Designing a nanobody against a plant C2 domain-containing protein

The target, a C2 domain-containing protein from a flowering plant: MKTLSRSIEITIISAEDLRIHGRPIKNNAFVAVQTASDATRSTSVDTTGGNYPSWNEMLELPLPREAQFVRVEVQCRTSSGTKAVAGAHVPVSDFAGGWIPDGYLTFLSYRLRKLNGERNGIINLSIRVKGKGDVASSMDGTYFSSSSSSSCGGGGGGGGVAIGVPVMWGKESRIN

The starting binder, a 112-residue nanobody: EVQLVESGGGLVQAGGSLRLSCVASGITLRDEWLAWYRQPPGNERDWVATIHLQFTYYADSVKGRFTVSRDNAKNTLYLQMNSLEPEDTATYYCWDADPDIWGQGTLVTVSS

Structure prediction before any mutation:
């Protein structure tokens, strides 16, 4: 069960310059974070930041030992549901392993991309690994199964194909 | 100098299969954001599929029929196209998002 796996604390700080169809998004963005097919959490919707939303929300997720990436996807609430805007693949090696001790807080920025590979904004976050026995969370029961993001690409059913694709920079994944 | 060179296009009957290749030089593809696009005759270029690391994404029109893959040892991007339809007729391009480089394209014609 979860007691034998690690967990992460990821704070979704803000995003920058988000667009849909070339236009700045409105006050309707939130971020979904996924570490496994059944481990997804989301921020609240930003209602004030427009295309520069700010959340400053900490999410706790289990981190499977085999996980190589944490998936981060910005979505917008629309009249027909939610629409993917852009995303990133956060390598676990950016915040864990090697000389990085558990509990060490790392601040990272990633280029966000649409599913077709085009750039669309930047996501700013912090992240750290909690060790075994650190699976304390705020209100954890509903987070494990409440967000069934269709995180497979191309999940837009309503005609929109504004689908973002994450980038881990070989050249630009860490802007800080 | 970074170059992408597509090959594998041609004429095929509806229901048939083709595999496109995109060989890269001057850049290592392993960590790149790579995509296939296609341009049907007289139309705009459309996104087909993307691969980055272990993640693949597909346009709805090709999902289940097309598979994108990468062979890191050969520095080559592939597009396996099955169950081809006349609507798949297009010039197919590979793209490396950074440094924003396109191949020259390879023509696929699907006859009914």
């Amino acid at each position: 069960m979860k007691t034998l796996s690690r967990s992460i604390e990821i704070t979704i700080i803000s995003a920058e310059d988000l667009r849909i169809h070339g236009r700045p998004i409105k006050n309707n963005a939130f971020v979904a974070v996924q570490t496994a097919s059944d481990a997804t959490r989301s921020t609240s919707v930003d209602t004030t930041g427009g295309n520069y939303p700010s959340w400053n929300e900490m999410l706790e997720l289990p981190l499977p030992r085999e996980a190589q990436f944490v998936r981060v996807e910005v979505q917008c609430r629309t009249s027909s549901g939610t629409k993917a805007v852009a995303g990133a693949h956060v390598p676990v090696s950016d915040f864990a392993g090697g000389w990085i001790p558990d509990g060490y807080l790392t601040f990272l920025s990633y280029r966000l991309r649409k599913l077709n590979g085009e750039r669309n904004g930047i996501i700013n976050l912090s992240i750290r690994v909690k060790g075994k026995g650190d699976v304390a969370s705020s209100m954890d029961g509903t987070y494990f199964s409440s967000s069934s993001s269709s995180s497979c690409g191309g999940g837009g059913g309503g005609g929109g194909v504004a689908i973002g694709v994450p980038v881990m920079w070989g050249k630009e994944s860490r802007i800080n | 100098e970074v170059q992408l060179v597509e090959s594998g296009g041609g004429l095929v009957q509806a229901g048939g299969s083709l595999r496109l290749s995109c060989v890269a030089s001057g850049i290592t593809l392993r960590d790149e954001w790579l995509a296939w696009y296609r341009q049907p005759p007289g139309n705009e270029r459309d996104w087909v599929a993307t691969i980055h690391l272990q993640f693949t994404y597909y346009a709805d029109s090709v999902k289940g029929r097309f598979t994108v893959s990468r062979d890191n040892a050969k520095n080559t991007l592939y597009l396996q196209m099955n169950s081809l339809e006349p609507e798949d007729t297009a010039t197919y391009y590979c793209w490396d998002a950074d440094p924003d480089i396109w191949g020259q394209g390879t023509l696929v014609t699907v006859s009914s």

Numbering runs sequentially along each chain, not by an antibody scheme. The site spans target strands bearing Phe69, Arg71, His89 and Arg113, and a loop from Leu115 to Glu118. The binder's CDR2 covers the Phe69 side, CDR1 and CDR3 approach Arg113, and framework residues meet the loop.

All structures and binding outcomes here are computed and would need testing at the bench. Each candidate is built on and compared with the reference, the best design so far.

What would you anticipate from Leu53Met + Phe55Asp + Tyr57Ile in CDR2? A large predicted decline. The binder shifts, with Met53 adding target His89 and Asp55 forming a salt bridge with target Arg71. However, position 55 leaves target Phe69, and position 57 leaves target Arg71 and His89. The new charge pair seems a poor substitute for aromatic packing.

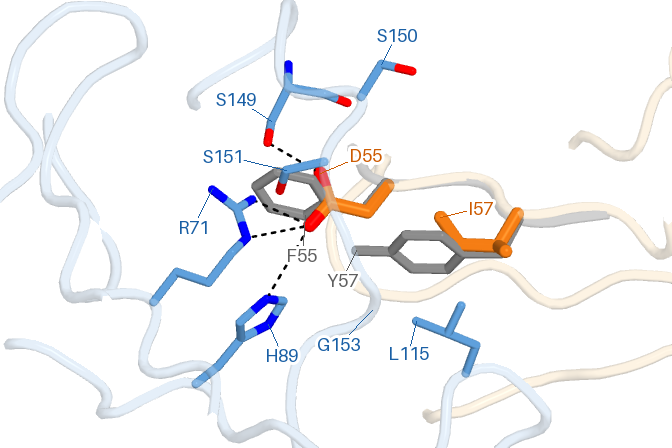
Tyr57Ile and Phe55Asp with target Arg71, His89 and Leu115, showing old side chains in gray, new ones in orange and target residues in blue. Here and below, any dashes link polar atoms that lie close in one sampled model; the text counts only contacts that most of the models share.

Is binding gained or reduced with Leu53Ile + Tyr57Leu? Greatly reduced, by prediction, with no reliable placement of the binder. Leu53 rests on target Phe69 in the reference, while Tyr57 spans target Arg71, His89 and Leu115, a surface leucine may be too small to cover.

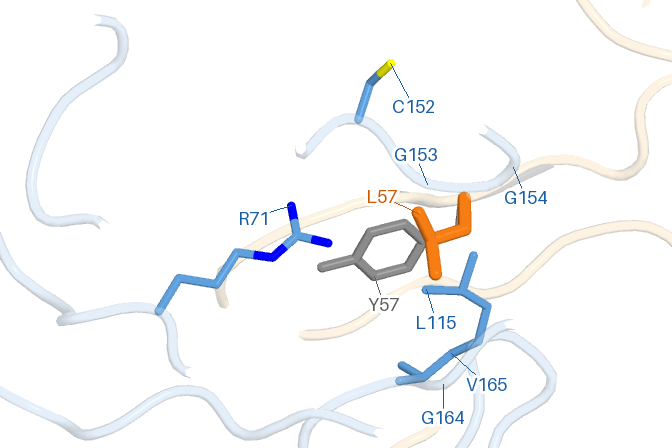
Tyr57Leu with target Arg71 and Leu115.

Would Trp33Leu + Tyr58His + Trp95Thr bind any differently from the reference? Yes, much more weakly, as modelled. In CDR1, position 33 keeps target Gly117 but loses His89 and Arg113. In CDR3, position 95 loses target Gly117 and Glu118. Neither residue at 58 makes steady contact, so shrinking the tryptophans is the likelier cause.

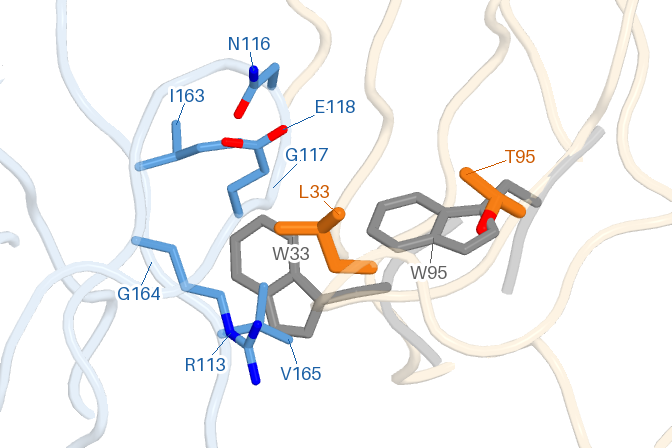
Trp33Leu and Trp95Thr with target Arg113, Gly117 and Glu118.

Would Glu32Ile + His52Asp + Pro99Ala be a stronger or a weaker candidate? Weaker, the prediction suggests. Position 32 loses its salt bridge to target Lys171, and position 52 its hydrogen bond to target His89. Position 99 stays out of contact. The binder also shifts, breaking Asp98's salt bridges to target Arg113 and Arg119, and these polar losses may outweigh the contacts gained elsewhere.

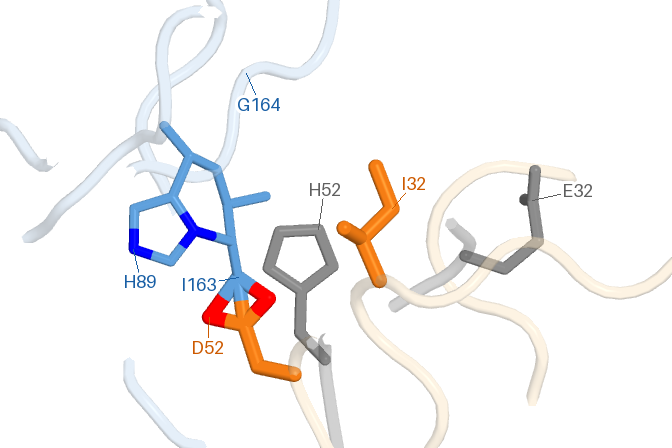
His52Asp and Glu32Ile with target His89.

Does Trp33Tyr + Tyr57Phe + Pro99Asp strengthen, weaken or preserve binding? It strengthens it, by this computed estimate, and becomes the reference. Phe57 loses tyrosine's hydrogen bond to target His89 but keeps its packing, suggesting that the ring matters more than the hydroxyl. Tyr33 retains only target Arg113, and Asp99 has no steady partner. As the binder resettles, Ala97 meets target Gly117 and Asp98 releases target Arg119. These contacts do not single out a cause for the gain.

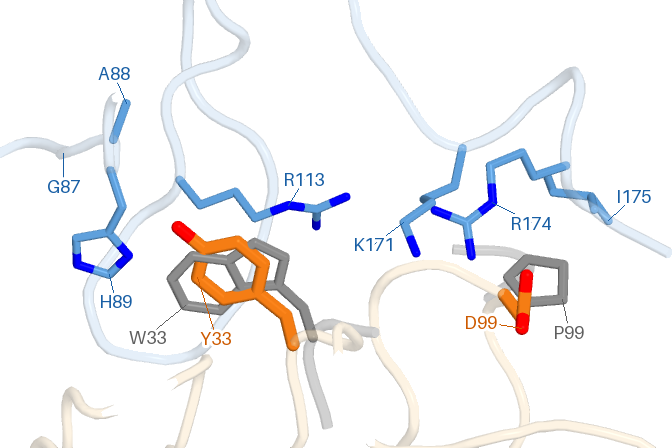
Trp33Tyr and Pro99Asp with target His89, Arg113 and Lys171.

Is Tyr33Arg + Phe57His + Asp98Glu an upgrade? No, a large predicted downgrade. Arg33 pairs with target Glu172 but brings positive charge beside target Arg113. Glu98 keeps the Arg113 salt bridge but approaches the negative Glu172, and His57 holds only target Leu115. Repulsion and lost packing may both contribute.

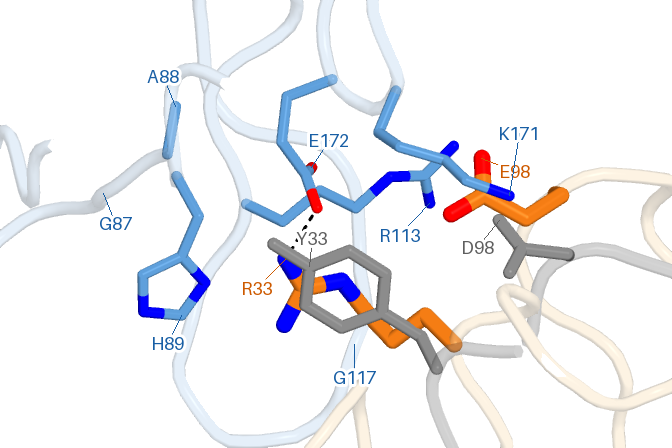
Tyr33Arg and Asp98Glu with target Arg113 and Glu172.

What would you expect from Gln54Ser + Asp98Tyr? A steep decline in computed binding. Ser54 gives up only glancing contact with target Gln68 and Phe69. Tyr98 lies against target Arg113 and Lys171 and hydrogen-bonds to the Glu172 backbone, which apparently cannot replace aspartate's salt bridge.

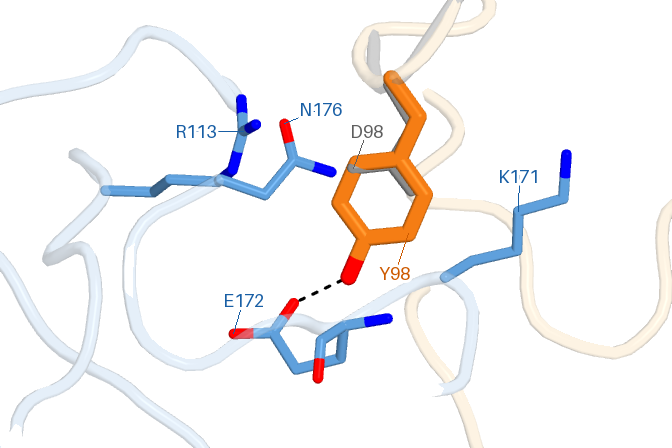
Asp98Tyr with target Arg113, Lys171 and Glu172.

Is binding gained or reduced with Glu32Asp + Leu53Ile + Phe55Leu? Sharply reduced, as modelled. Position 32 has no steady partner before or after. Ile53 loses target Phe69, and Leu55 keeps target Phe69 and His89 but misses Arg71, which Phe55 reaches in this reference. Thinner CDR2 packing is a plausible cause.

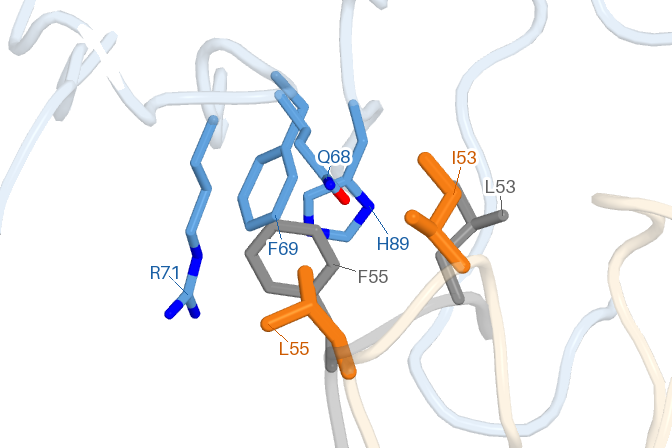
Phe55Leu and Leu53Ile with target Phe69, Arg71 and His89.

Would Tyr33Leu + Gln54Asn + Phe57Asp alter binding? Yes, it is predicted to be far weaker. Leu33 adds target Gly117, but Asn54 falls out of contact and Asp57 touches only target Leu115. Despite its charge, the short aspartate forms no salt bridge with target Arg71 to replace the ring's packing.

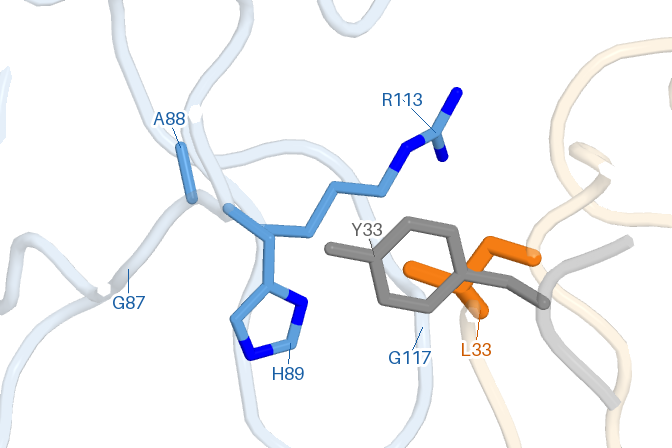
Tyr33Leu with target Arg113 and Gly117.

Would Thr50Asn + Phe57Leu + Asp98Arg make a stronger or a weaker candidate? Much weaker, by prediction, with no dependable bound structure. The changes disturb Thr50, which hydrogen-bonds to the target's Leu115 backbone, remove the ring at 57, and reverse the charge facing target Arg113. Any of these could hurt.

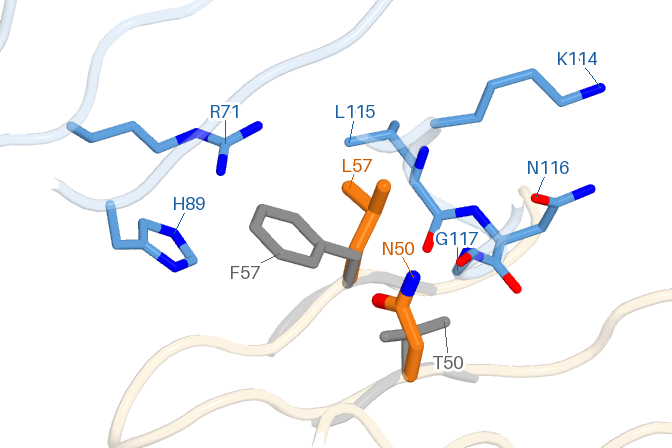
Phe57Leu and Thr50Asn with target Arg71, His89 and Leu115.

What is your best estimate for His52Gly + Trp95Leu? Computed binding weakens greatly, and the binder's placement becomes uncertain. Glycine has no side chain to hydrogen-bond with target His89, and leucine probably covers target Gly117 and Glu118 less well than tryptophan's flat face.

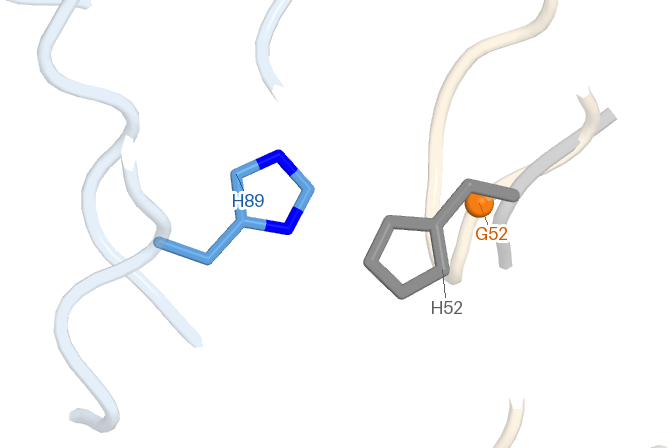
His52Gly with target His89.

Is Phe57Leu + Asp99Ala an upgrade? No, a severe downgrade in predicted binding. Leu57 keeps target Leu115 but loses Arg71 and His89, while position 99 remains without a partner. This points toward the phenyl ring, whose flat surface suits packing against arginine and histidine.

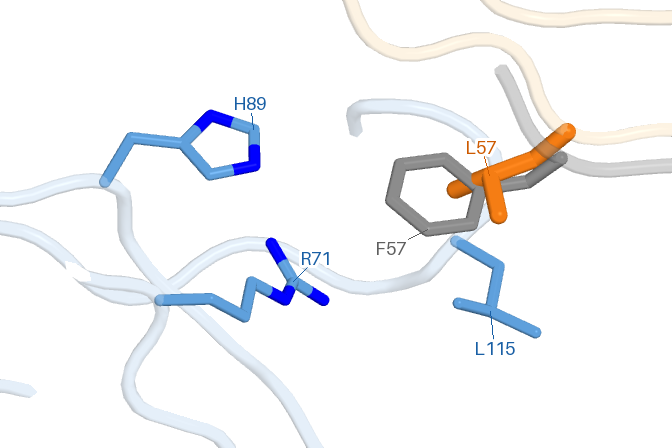
Phe57Leu with target Arg71, His89 and Leu115.

If you tried Glu32Tyr + Phe55His, what would you anticipate? A large modelled decline, with the new contacts unresolved. In the reference, Glu32 has no steady partner, whereas Phe55 lies against target Phe69, Arg71 and His89. Histidine may be too small and polar for that patch.

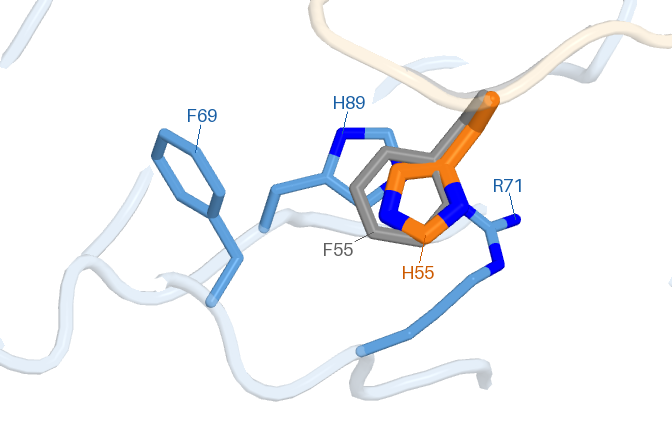
Phe55His with target Phe69, Arg71 and His89.

Does Leu53Ser + Phe55Asn + Asp99Trp gain or lose binding? It loses heavily, by prediction, and no trustworthy arrangement emerges. Small polar residues replace hydrophobic partners of target Phe69, probably leaving it poorly covered. Added bulk at binder position 99 could also contribute.

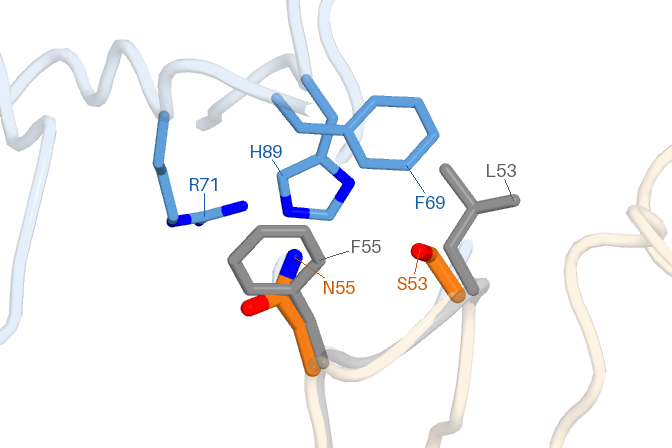
Phe55Asn and Leu53Ser with target Phe69, Arg71 and His89.

Would Leu53Tyr + Asp99Ile bind any differently from the reference? Yes, more strongly, as modelled, and it becomes the reference. Tyr53 keeps target Phe69 and adds His89, while Ile99 makes no steady contact. The binder shifts so that Gln54 settles against target Phe69 and the Ala97 backbone hydrogen-bonds to target Arg113. Broader aromatic packing may help, though neither change is tested alone.

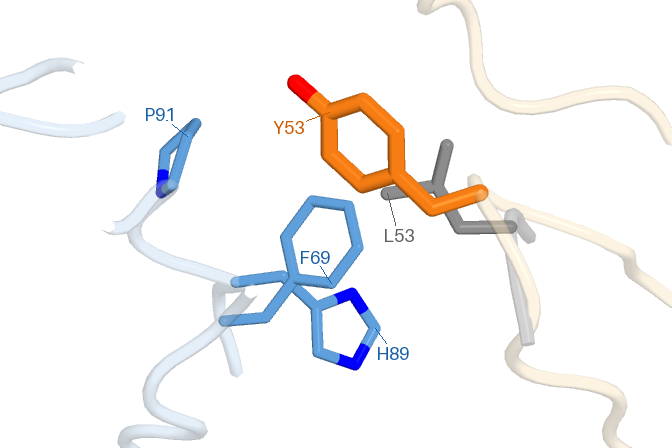
Leu53Tyr with target Phe69, His89 and Pro91.

Is Thr50Ile + Asp98Glu a stronger or a weaker candidate? Far weaker, the prediction suggests, with no reliable placement. Isoleucine lacks threonine's hydroxyl for bonding to the target's Leu115 backbone. Glutamate keeps the charge facing target Arg113, but its extra length may fit less well.

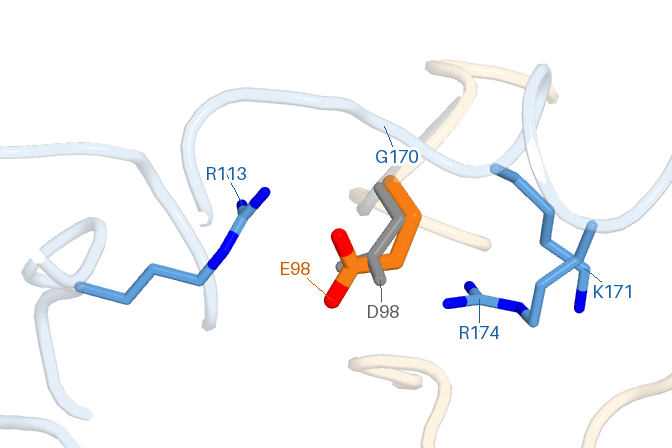
Asp98Glu with target Arg113 and Lys171.

Does Leu29Val + Tyr33Asp strengthen, weaken or preserve binding? It weakens it greatly, by this computed estimate, leaving the bound structure uncertain. Leu29 has no steady target contact, so losing Tyr33's ring against target Arg113 is the likelier cause, even with an opposite charge offered instead.

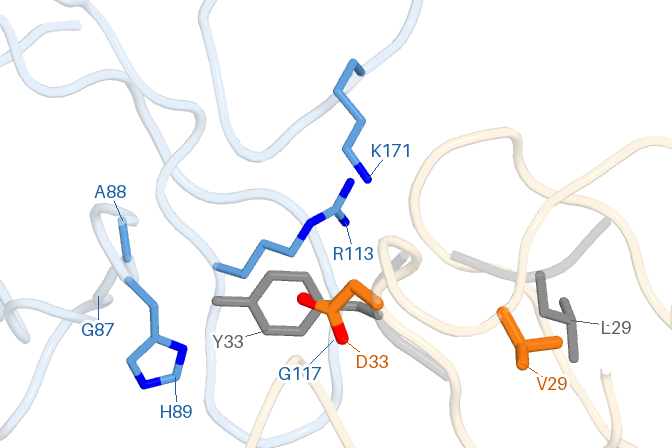
Tyr33Asp and Leu29Val with target His89, Arg113 and Gly117.

The best design overall carries Trp33Tyr + Leu53Tyr + Tyr57Phe + Pro99Ile. It is predicted to bind far better than the start, with a confidently modelled interface.

Its sequence: EVQLVESGGGLVQAGGSLRLSCVASGITLRDEYLAWYRQPPGNERDWVATIHYQFTFYADSVKGRFTVSRDNAKNTLYLQMNSLEPEDTATYYCWDADIDIWGQGTLVTVSS

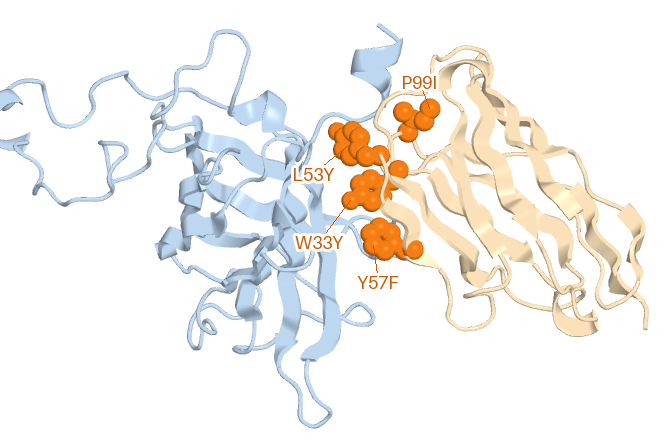
The final complex, with the target pale blue, the binder pale orange and side chains that differ from the start as orange spheres.

Against this target, the predictions favor an aromatic CDR2: Tyr53 and Phe55 over target Phe69 and His89, and Phe57 across target Arg71, His89 and Leu115. At target Arg113 they favor the binder's Tyr33 ring and short, acidic Asp98. They also favor keeping hydrogen bonds from binder His52 to target His89, and from binder Thr50 and Tyr37 to the backbone of the target loop, which binder Trp47 and Trp95 cover.

They argue against aliphatic or small polar residues, including histidine, at binder positions 55 and 57, leucine or a charge at 33, a smaller residue at 95, and replacing Asp98. Because every candidate combines changes, these preferences for individual positions remain inferences.